# Substitutions in a minibinder for ribonuclease H

The target was ribonuclease H from Mycobacteriales.

Target sequence: MSELIVVYTDGACHGNPGPGGWGAVVRFVDGEETQLYGGESATTNNRMELTAAIMALEAITSGSPVQLWTDSQYVRSGITSWIAGWKRNGWRTAARQPVKNADLWQRLDAAATTLTVDWRWIKGHAGHEGNELADALATRGAIEHGGSPRRQNGEGFRRPAGGARRGRRGVRRHAGS

Starting binder sequence: NPEDALISPEEAREYLESVRDRLRRMEARGERPDPAAVRRLERLERELRAGPTPDVLAEIAVFFQEVDLQ

A model of the two together, with the target as the first chain:
Amino acid sequence: MSELIVVYTDGACHGNPGPGGWGAVVRFVDGEETQLYGGESATTNNRMELTAAIMALEAITSGSPVQLWTDSQYVRSGITSWIAGWKRNGWRTAARQPVKNADLWQRLDAAATTLTVDWRWIKGHAGHEGNELADALATRGAIEHGGSPRRQNGEGFRRPAGGARRGRRGVRRHAGS
Amino acid sequence: NPEDALISPEEAREYLESVRDRLRRMEARGERPDPAAVRRLERLERELRAGPTPDVLAEIAVFFQEVDLQ
């Protein structure tokens, strides 16, 4: 049985502004898999990519190390290059403007800091089965929220019960805003 | 301080190509990107080709952080 929790994330957005969705697949060390998704009626791809990672990490309460797979260069660059500087300067860019999406970046940083995360960066998700599944979940989230008001509250059990021991329902918050 | 522009010329090219690809997808869907973002991208592409100075690299990093295209 793997000692590693494996996470696959993806974001999707259909328009500008337009419906967007996020998807995450969490494969726990006991072999259980949790599939998470959600969406917003008006958002961006970058916000959905961030939200997917946030919701996946917030669903994890065990001390097991996490391997997270994403094709988002925006997430990659923030994690590897930008966050350290932003934390030092109060979340401002080099031009002294507030960091765009600071709300989500701060949330991602908080979630990741409580865990041991090995970030895996891929170019596109063709041939990456877990990321293809996360893409399908993100697409579903975008469609469901783009065609409906935000009343799919009872459908929150789309967050599979397998991750229920974490108890986090943050996915109902639709983008981590 | 040049330390704020820590990206390499290769990373800068990747950033600008990522933005260009997103613009192309928007246009393929019949959407119009913000014209100011398009002009800024075109200028930064020219400047990077002309020479990857620290100021150009820093500006590209800021642009990529701030642009929120689809």
């Amino acid at each position: 049985m793997s000692e590693l929790i494996v996470v696959y994330t993806d974001g999707a957005c259909h328009g500008n502004p337009g419906p967007g969705g996020w998807g995450a697949v969490v494969r726990f060390v006991d072999g259980e898999e949790t599939q998470l998704y959600g969406g917003e009626s008006a958002t961006t791809n970058n916000r959905m990519e961030l939200t997917a990672a946030i919701m996946a990490l917030e669903a994890i309460t065990s001390g097991s190390p996490v391997q997270l797979w994403t094709d988002s260069q925006y997430v990659r660059s923030g994690i590897t290059s930008w966050i350290a500087g932003w934390k030092r300067n109060g979340w401002r860019t080099a031009a002294r403007q507030p960091v765009k999406n600071a709300d989500l970046w701060q949330r991602l940083d908080a979630a990741a800091t409580t865990l041991t995360v090995d970030w895996r960066w891929i170019k596109g998700h063709a041939g990456h089965e877990g990321n293809e599944l996360a893409d399908a979940l993100a697409t579903r989230g975008a469609i469901e929220h783009g065609g409906s008001p935000r009343r799919q509250n009872g459908e929150g059990f789309r967050r599979p019960a397998g991750g229920a021991r974490r108890g986090r329902r943050g996915v109902r918050r639709h983008a981590g805003s | 301080n040049p330390e704020d522009a820590l990206i390499s010329p290769e990373e800068a090219r990747e950033y600008l190509e990522s933005v260009r690809d997103r613009l192309r997808r928007m246009e393929a869907r019949g959407e119009r990107p913000d014209p100011a973002a398009v002009r800024r991208l075109e200028r930064l592409e020219r400047e990077l080709r002309a020479g990857p100075t620290p100021d150009v690299l820093a500006e590209i990093a800021v642009f990529f952080q701030e642009v929120d295209l689809q």

All structures and binding effects here were computed rather than measured, so they may not hold in reality.

Mutant 1. The p.Asn1Phe mutant's predicted affinity for the target was maintained. Asn1, in the binder's opening loop, had no stable contact, while the phenylalanine lay against target Asn89. That extra contact brought no clear benefit, and the starting sequence remained the working design.

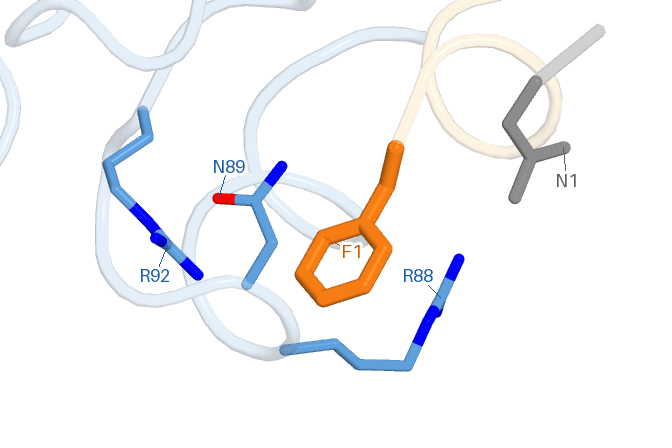
The p.Asn1Phe site with the old binder laid onto the new pose, showing the old side chain in gray, the new one in orange, and target Arg88, Asn89 and Arg92 in blue. Throughout, dashed lines are the polar contacts of just the one model drawn; some don't hold up in repeat predictions, and the text doesn't count them.

Mutant 2. With p.Ala61Lys, the binder was predicted to rank above the working design. Ala61 in helix 3 had no lasting contact, whereas the longer lysine just grazed target Trp82. Elsewhere, binder Tyr15 stopped packing against target Gln73. These small shifts did not readily explain the gain, but Lys61 was carried forward.

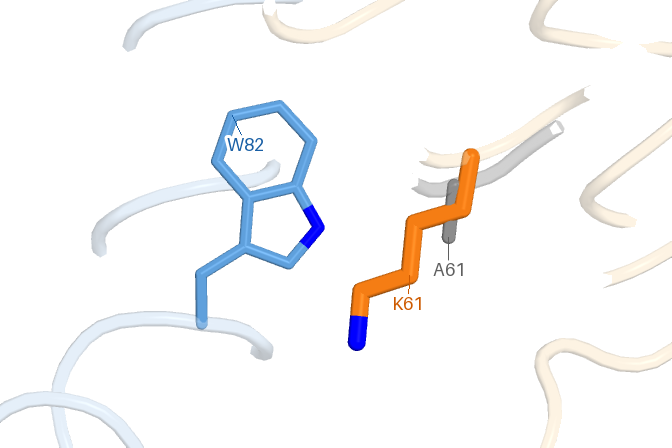
The p.Ala61Lys site with target Trp82.

Mutant 3. When the binder took on p.Asp68Phe, its modelled engagement with the target was severely impaired. Asp68, in the loop after helix 3, had packed against target Thr44 and Lys100, hydrogen-bonded to Asn46 and formed a salt bridge with Lys100. Phenylalanine offers neither a charge nor a comparable hydrogen-bond acceptor, which may be why the mutant could not be placed reliably on the target. Asp68 stayed.

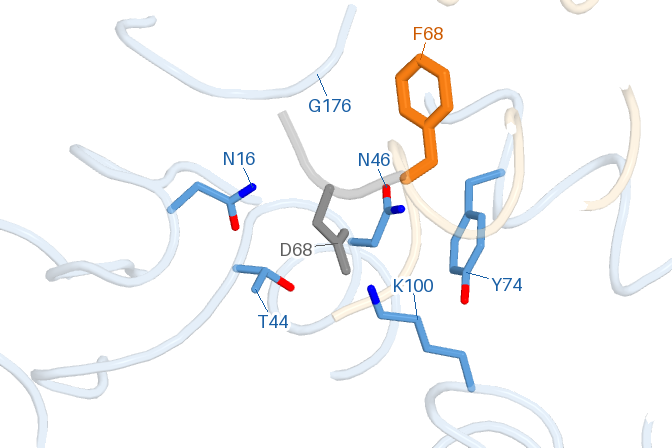
The p.Asp68Phe mutant laid onto the earlier pose, with target residues including Thr44, Asn46 and Lys100.

Mutant 4. With p.Asn1Phe and p.Leu23Ala together, predicted affinity rose above that of the working design. This time Phe1 rested against target Arg88, whose flat guanidinium group can suit an aromatic ring. Position 23 in helix 1 had no stable target contact before or after, and binder Asp68 lost its hydrogen bond to target Asn46. Phe1 had been neutral in an earlier background and Ala23 was never tested alone, so the source of the gain stayed uncertain. Both were kept.

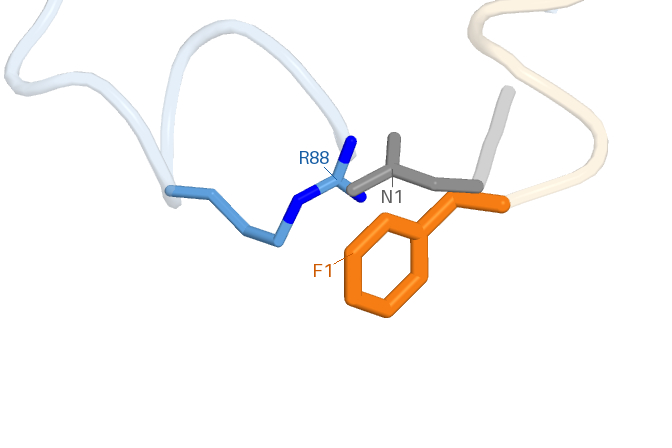
The p.Asn1Phe site with target Arg88.

Mutant 5. The computed affinity of the p.Asp4Glu, p.Arg29Leu and p.Phe64Val mutant decreased sharply. In helix 3, Phe64 had spanned target Gln73, Tyr74 and Trp82, but the smaller valine reached only Trp82. In the opening loop, Glu4 failed to keep the salt bridge from Asp4 to target Arg88, and binder Glu3 no longer packed against target Ala84 and Arg88. Position 29 in helix 1 traded a hydrogen bond to the target's Cys13 backbone for packing against its His14. Any of these losses could have mattered, and the mutant was dropped.

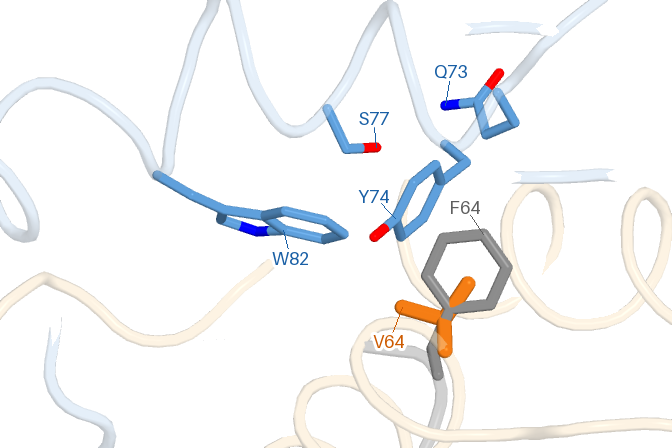
The p.Phe64Val site with target Gln73, Tyr74, Ser77 and Trp82.

Mutant 6. With p.Ala50Arg, p.Val62Ala and p.Gln65Met, the binder ranked far below the working design in the predictions. Positions 50 in helix 2 and 62 in helix 3 had no persistent target contact in either form. Gln65 in helix 3 had leaned on target Trp82, and methionine reached Trp86 as well. However, binder Glu3 lost its packing against target Ala84 and Arg88, and binder Asp4 its salt bridge. Those losses may have outweighed the added hydrophobic contact. None of the substitutions was kept.

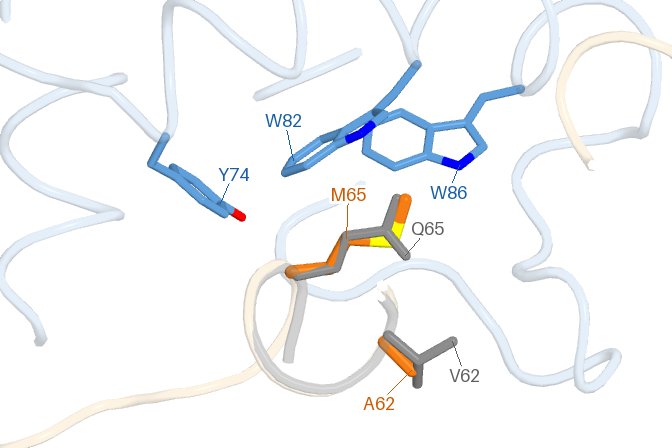
The p.Gln65Met and p.Val62Ala sites with target Tyr74, Trp82 and Trp86.

Mutant 7. Once the binder carried p.Tyr15Phe and p.Gln65Asp, its predicted engagement was greatly weakened. Tyr15 in helix 1 had packed against target Ser77 and Trp82, and binder Gln65 against the same tryptophan, but the mutant had no dependable pose. Removing a hydroxyl, or placing a short, charged side chain by the indole ring, could each have been costly. The working design was unchanged.

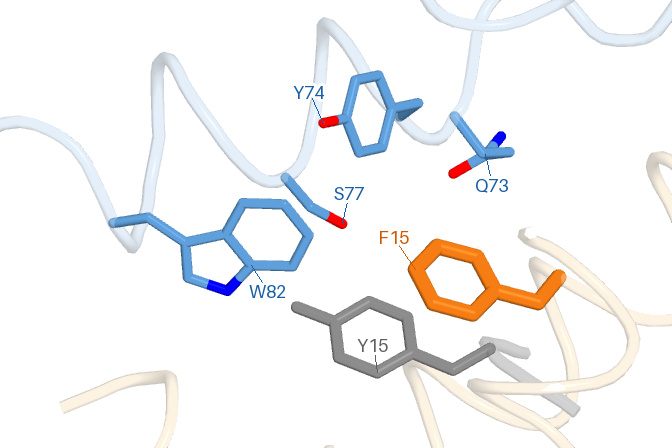
The p.Tyr15Phe site with target Gln73, Tyr74, Ser77 and Trp82.

Mutant 8. The p.Glu31Gln mutant's expected affinity stayed about level with the working design. This binder loop residue brushed target His14 and Gly15 as glutamate, and Cys13 and His14 as glutamine. Charge seemed to matter little at such a glancing contact, and Glu31 was retained.

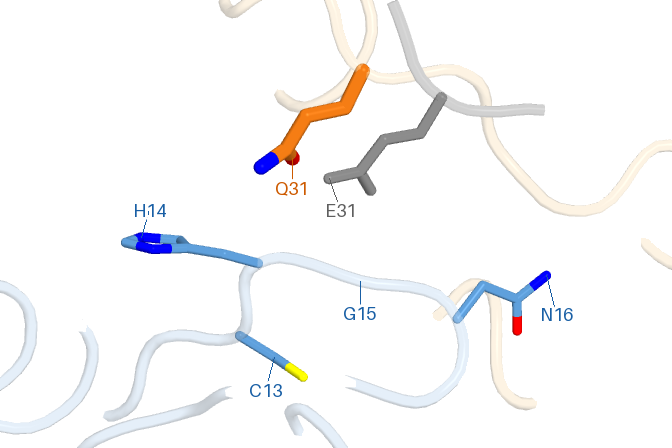
The p.Glu31Gln site with target Cys13, His14, Gly15 and Asn16.

Mutant 9. For p.Glu3Met, p.Gln65Tyr and p.Leu69Asn combined, predicted affinity fell steeply. Binder Glu3 had packed against target Ala84 and Arg88 and formed a salt bridge with the arginine, which methionine cannot do. Binder Gln65 had contacted target Trp82, while Leu69 in the closing loop only skimmed target Asn16. No reliable pose emerged, the individual effects could not be separated, and the set was discarded.

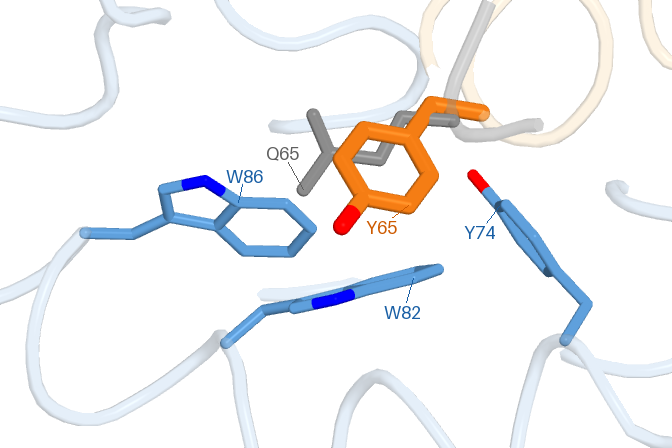
The p.Gln65Tyr site with target Tyr74, Trp82 and Trp86.

Mutant 10. With p.Glu3Phe alone, the binder was predicted to rank below the working design. Phenylalanine gave up the glutamate's packing and salt bridge without finding a stable partner. Binder Phe1 and Asp4 also lost their contacts with target Arg88, suggesting that Glu3 helped hold the whole opening loop against that arginine. Glu3 stayed.

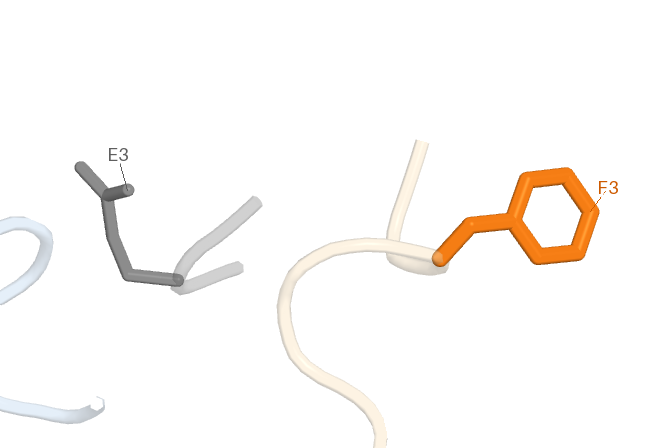
The p.Glu3Phe site with the old binder laid onto the new pose and no target residue near enough to draw.

Mutant 11. When the binder took on p.Gln70Glu, its modelled engagement was enhanced. Gln70, the last residue, had packed against target Asn16 and hydrogen-bonded to it through the binder backbone. Glutamate kept that bond, packed instead against target Cys13, Thr44 and Asn45, and added a hydrogen bond to the Asn45 backbone. Carboxylates are good acceptors for backbone NH groups, which may have helped seat the tail. Glu70 joined the working design.

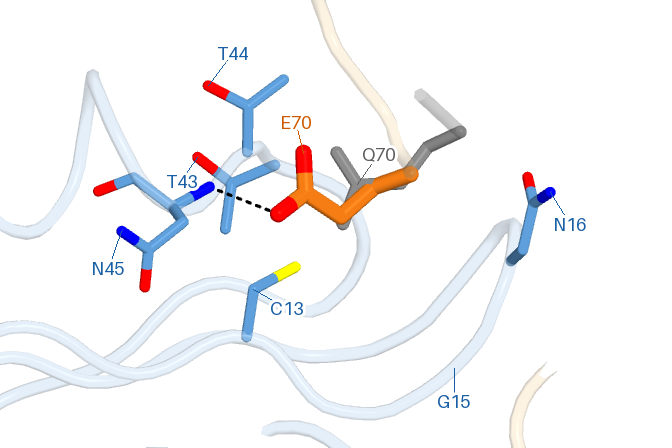
The p.Gln70Glu site with target residues including Cys13, Asn16, Thr44 and Asn45.

Mutant 12. The p.Asp68Leu mutant's predicted affinity decreased dramatically. Asp68 had packed against target Thr44 and paired with the charge of target Lys100, whereas the leucine version had no trustworthy placement. Leucine is much closer to aspartate in shape than phenylalanine is, so the two results together pointed to lost charge and polarity more than to added bulk. Asp68 was retained.

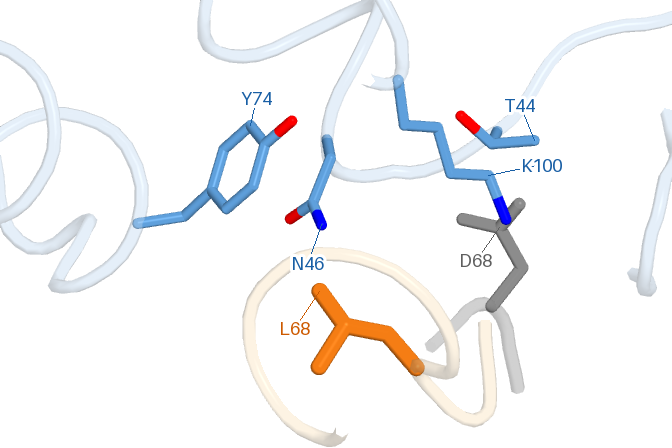
The p.Asp68Leu site with target Thr44, Asn46, Tyr74 and Lys100.

Mutant 13. With p.Phe64Met, p.Gln65Asp and p.Glu70Gln, computed affinity sank far below that of the working design. The substitutions removed the ring that met target Gln73, Tyr74 and Trp82, put a charge at a position facing Trp82, and undid the tail change that had reached target Cys13, Thr44 and Asn45. The resulting pose was too uncertain to show which mattered most, and none was adopted.

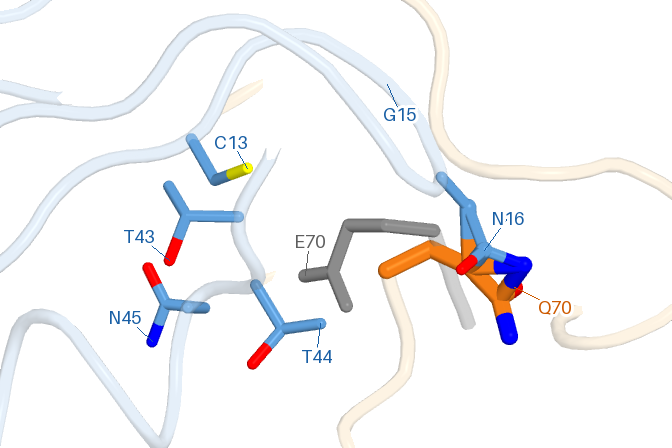
The p.Glu70Gln site with target residues including Cys13, Asn16, Thr44 and Asn45.

Mutant 14. With p.Glu11Thr, p.Glu14Ser and p.Glu70Asn, the binder was predicted to outrank the working design. In helix 1, position 11 had no stable contact either way, but Ser14 hydrogen-bonded to target Gln73, which Glu14 had only grazed. Binder Ser18 gained a bond to Gln73 too. At the tail, Asn70 replaced the glutamate's contacts with a hydrogen bond to the target's Cys13 backbone and a backbone-to-backbone bond with target Asn45. The backbones of binder Val67 and Asp68 also bonded to target Asn46 and Asn16, respectively. Meanwhile, binder Arg29 lost its bond to target Cys13, and binder Glu31 its contact with target His14. Shorter polar side chains may have allowed a closer fit, though no substitution could be credited alone. All three were carried forward.

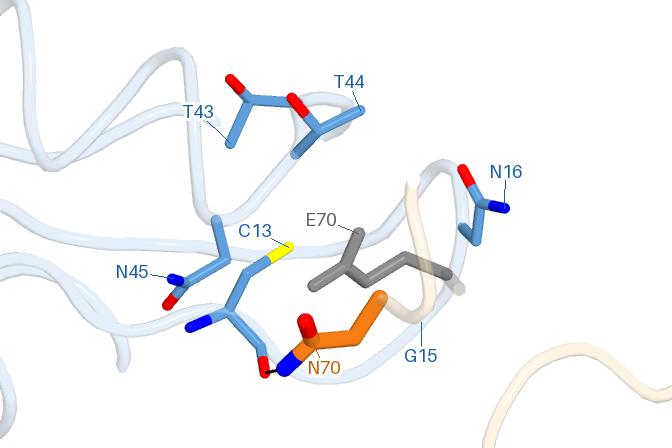
The p.Glu70Asn site with target residues including Cys13, Asn16 and Asn45.

Mutant 15. When the binder acquired p.Arg22Thr, its expected engagement was impaired. Arg22 in helix 1 had lightly touched target Asn45 and Asn46, while the shorter threonine made no lasting contact. The hydrogen bond from binder Ser18 to target Gln73 also disappeared, so the arginine may have helped position the helix. Arg22 stayed.

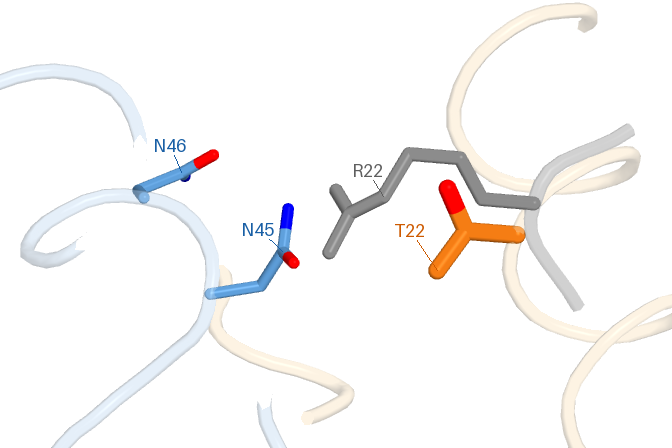
The p.Arg22Thr site with target Asn45 and Asn46.

Mutant 16. With p.Ser14His, p.Tyr15Trp and p.Gln65Phe, predicted affinity dropped far below that of the working design. Binder Ser14 had hydrogen-bonded to target Gln73, binder Tyr15 had both packed against and hydrogen-bonded to target Trp82, and binder Gln65 had rested on that same ring. All three replacements were larger, so crowding was plausible, but there was no reliable pose to confirm it. The mutant was set aside.

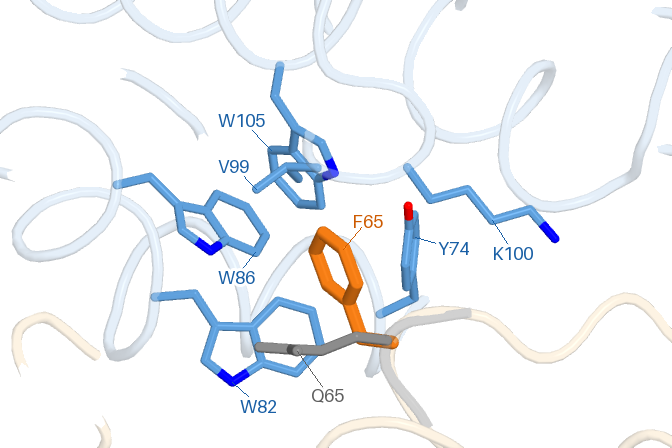
The p.Gln65Phe site with the mutant laid onto the earlier pose, among target residues including Tyr74, Trp82 and Trp86.

The best design overall was mutant 14, which carried p.Asn1Phe, p.Glu11Thr, p.Glu14Ser, p.Leu23Ala, p.Ala61Lys and p.Gln70Asn relative to the start. It was predicted to bind far better than the starting design, and its interface was modelled with confidence.

Final binder sequence: FPEDALISPETARSYLESVRDRARRMEARGERPDPAAVRRLERLERELRAGPTPDVLAEIKVFFQEVDLN

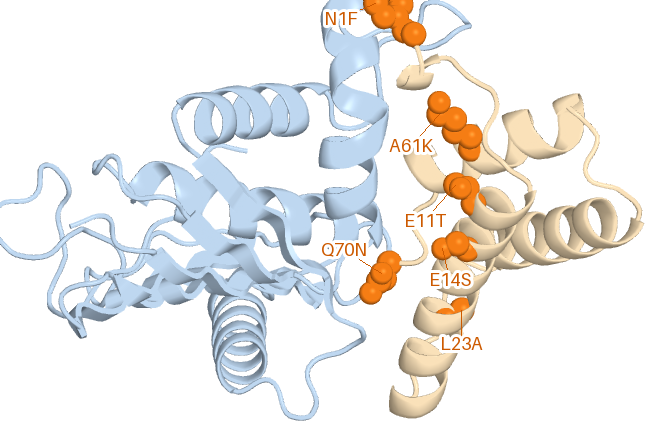
The final complex, with the target in pale blue, the binder in pale orange and side chains that differ from the start as orange spheres.

Taken together, the predictions favored a binder with acidic side chains facing two of the target's positive charges: Asp68 for target Lys100, and Glu3, accompanied by Asp4 and the ring of Phe1, for target Arg88. Around target Trp82, they favored Tyr15, Phe64 and the neutral, polar Gln65, although these were only ever changed alongside other residues. Lys61 and Arg22 were preferred to the shorter alternatives despite their light contacts. The best design also offered small hydrogen-bonding side chains, Ser14 and Ser18, to target Gln73, and used the backbone of residues 66 to 68 to bond to target Lys100, Asn46 and Asn16. Position 70 did well as glutamate or, together with Thr11 and Ser14, as asparagine.

The predictions argued most directly against hydrophobic replacements for binder Asp68 and Glu3. They also disfavored every combination that removed the ring at position 64 or made position 65 acidic, aromatic or hydrophobic.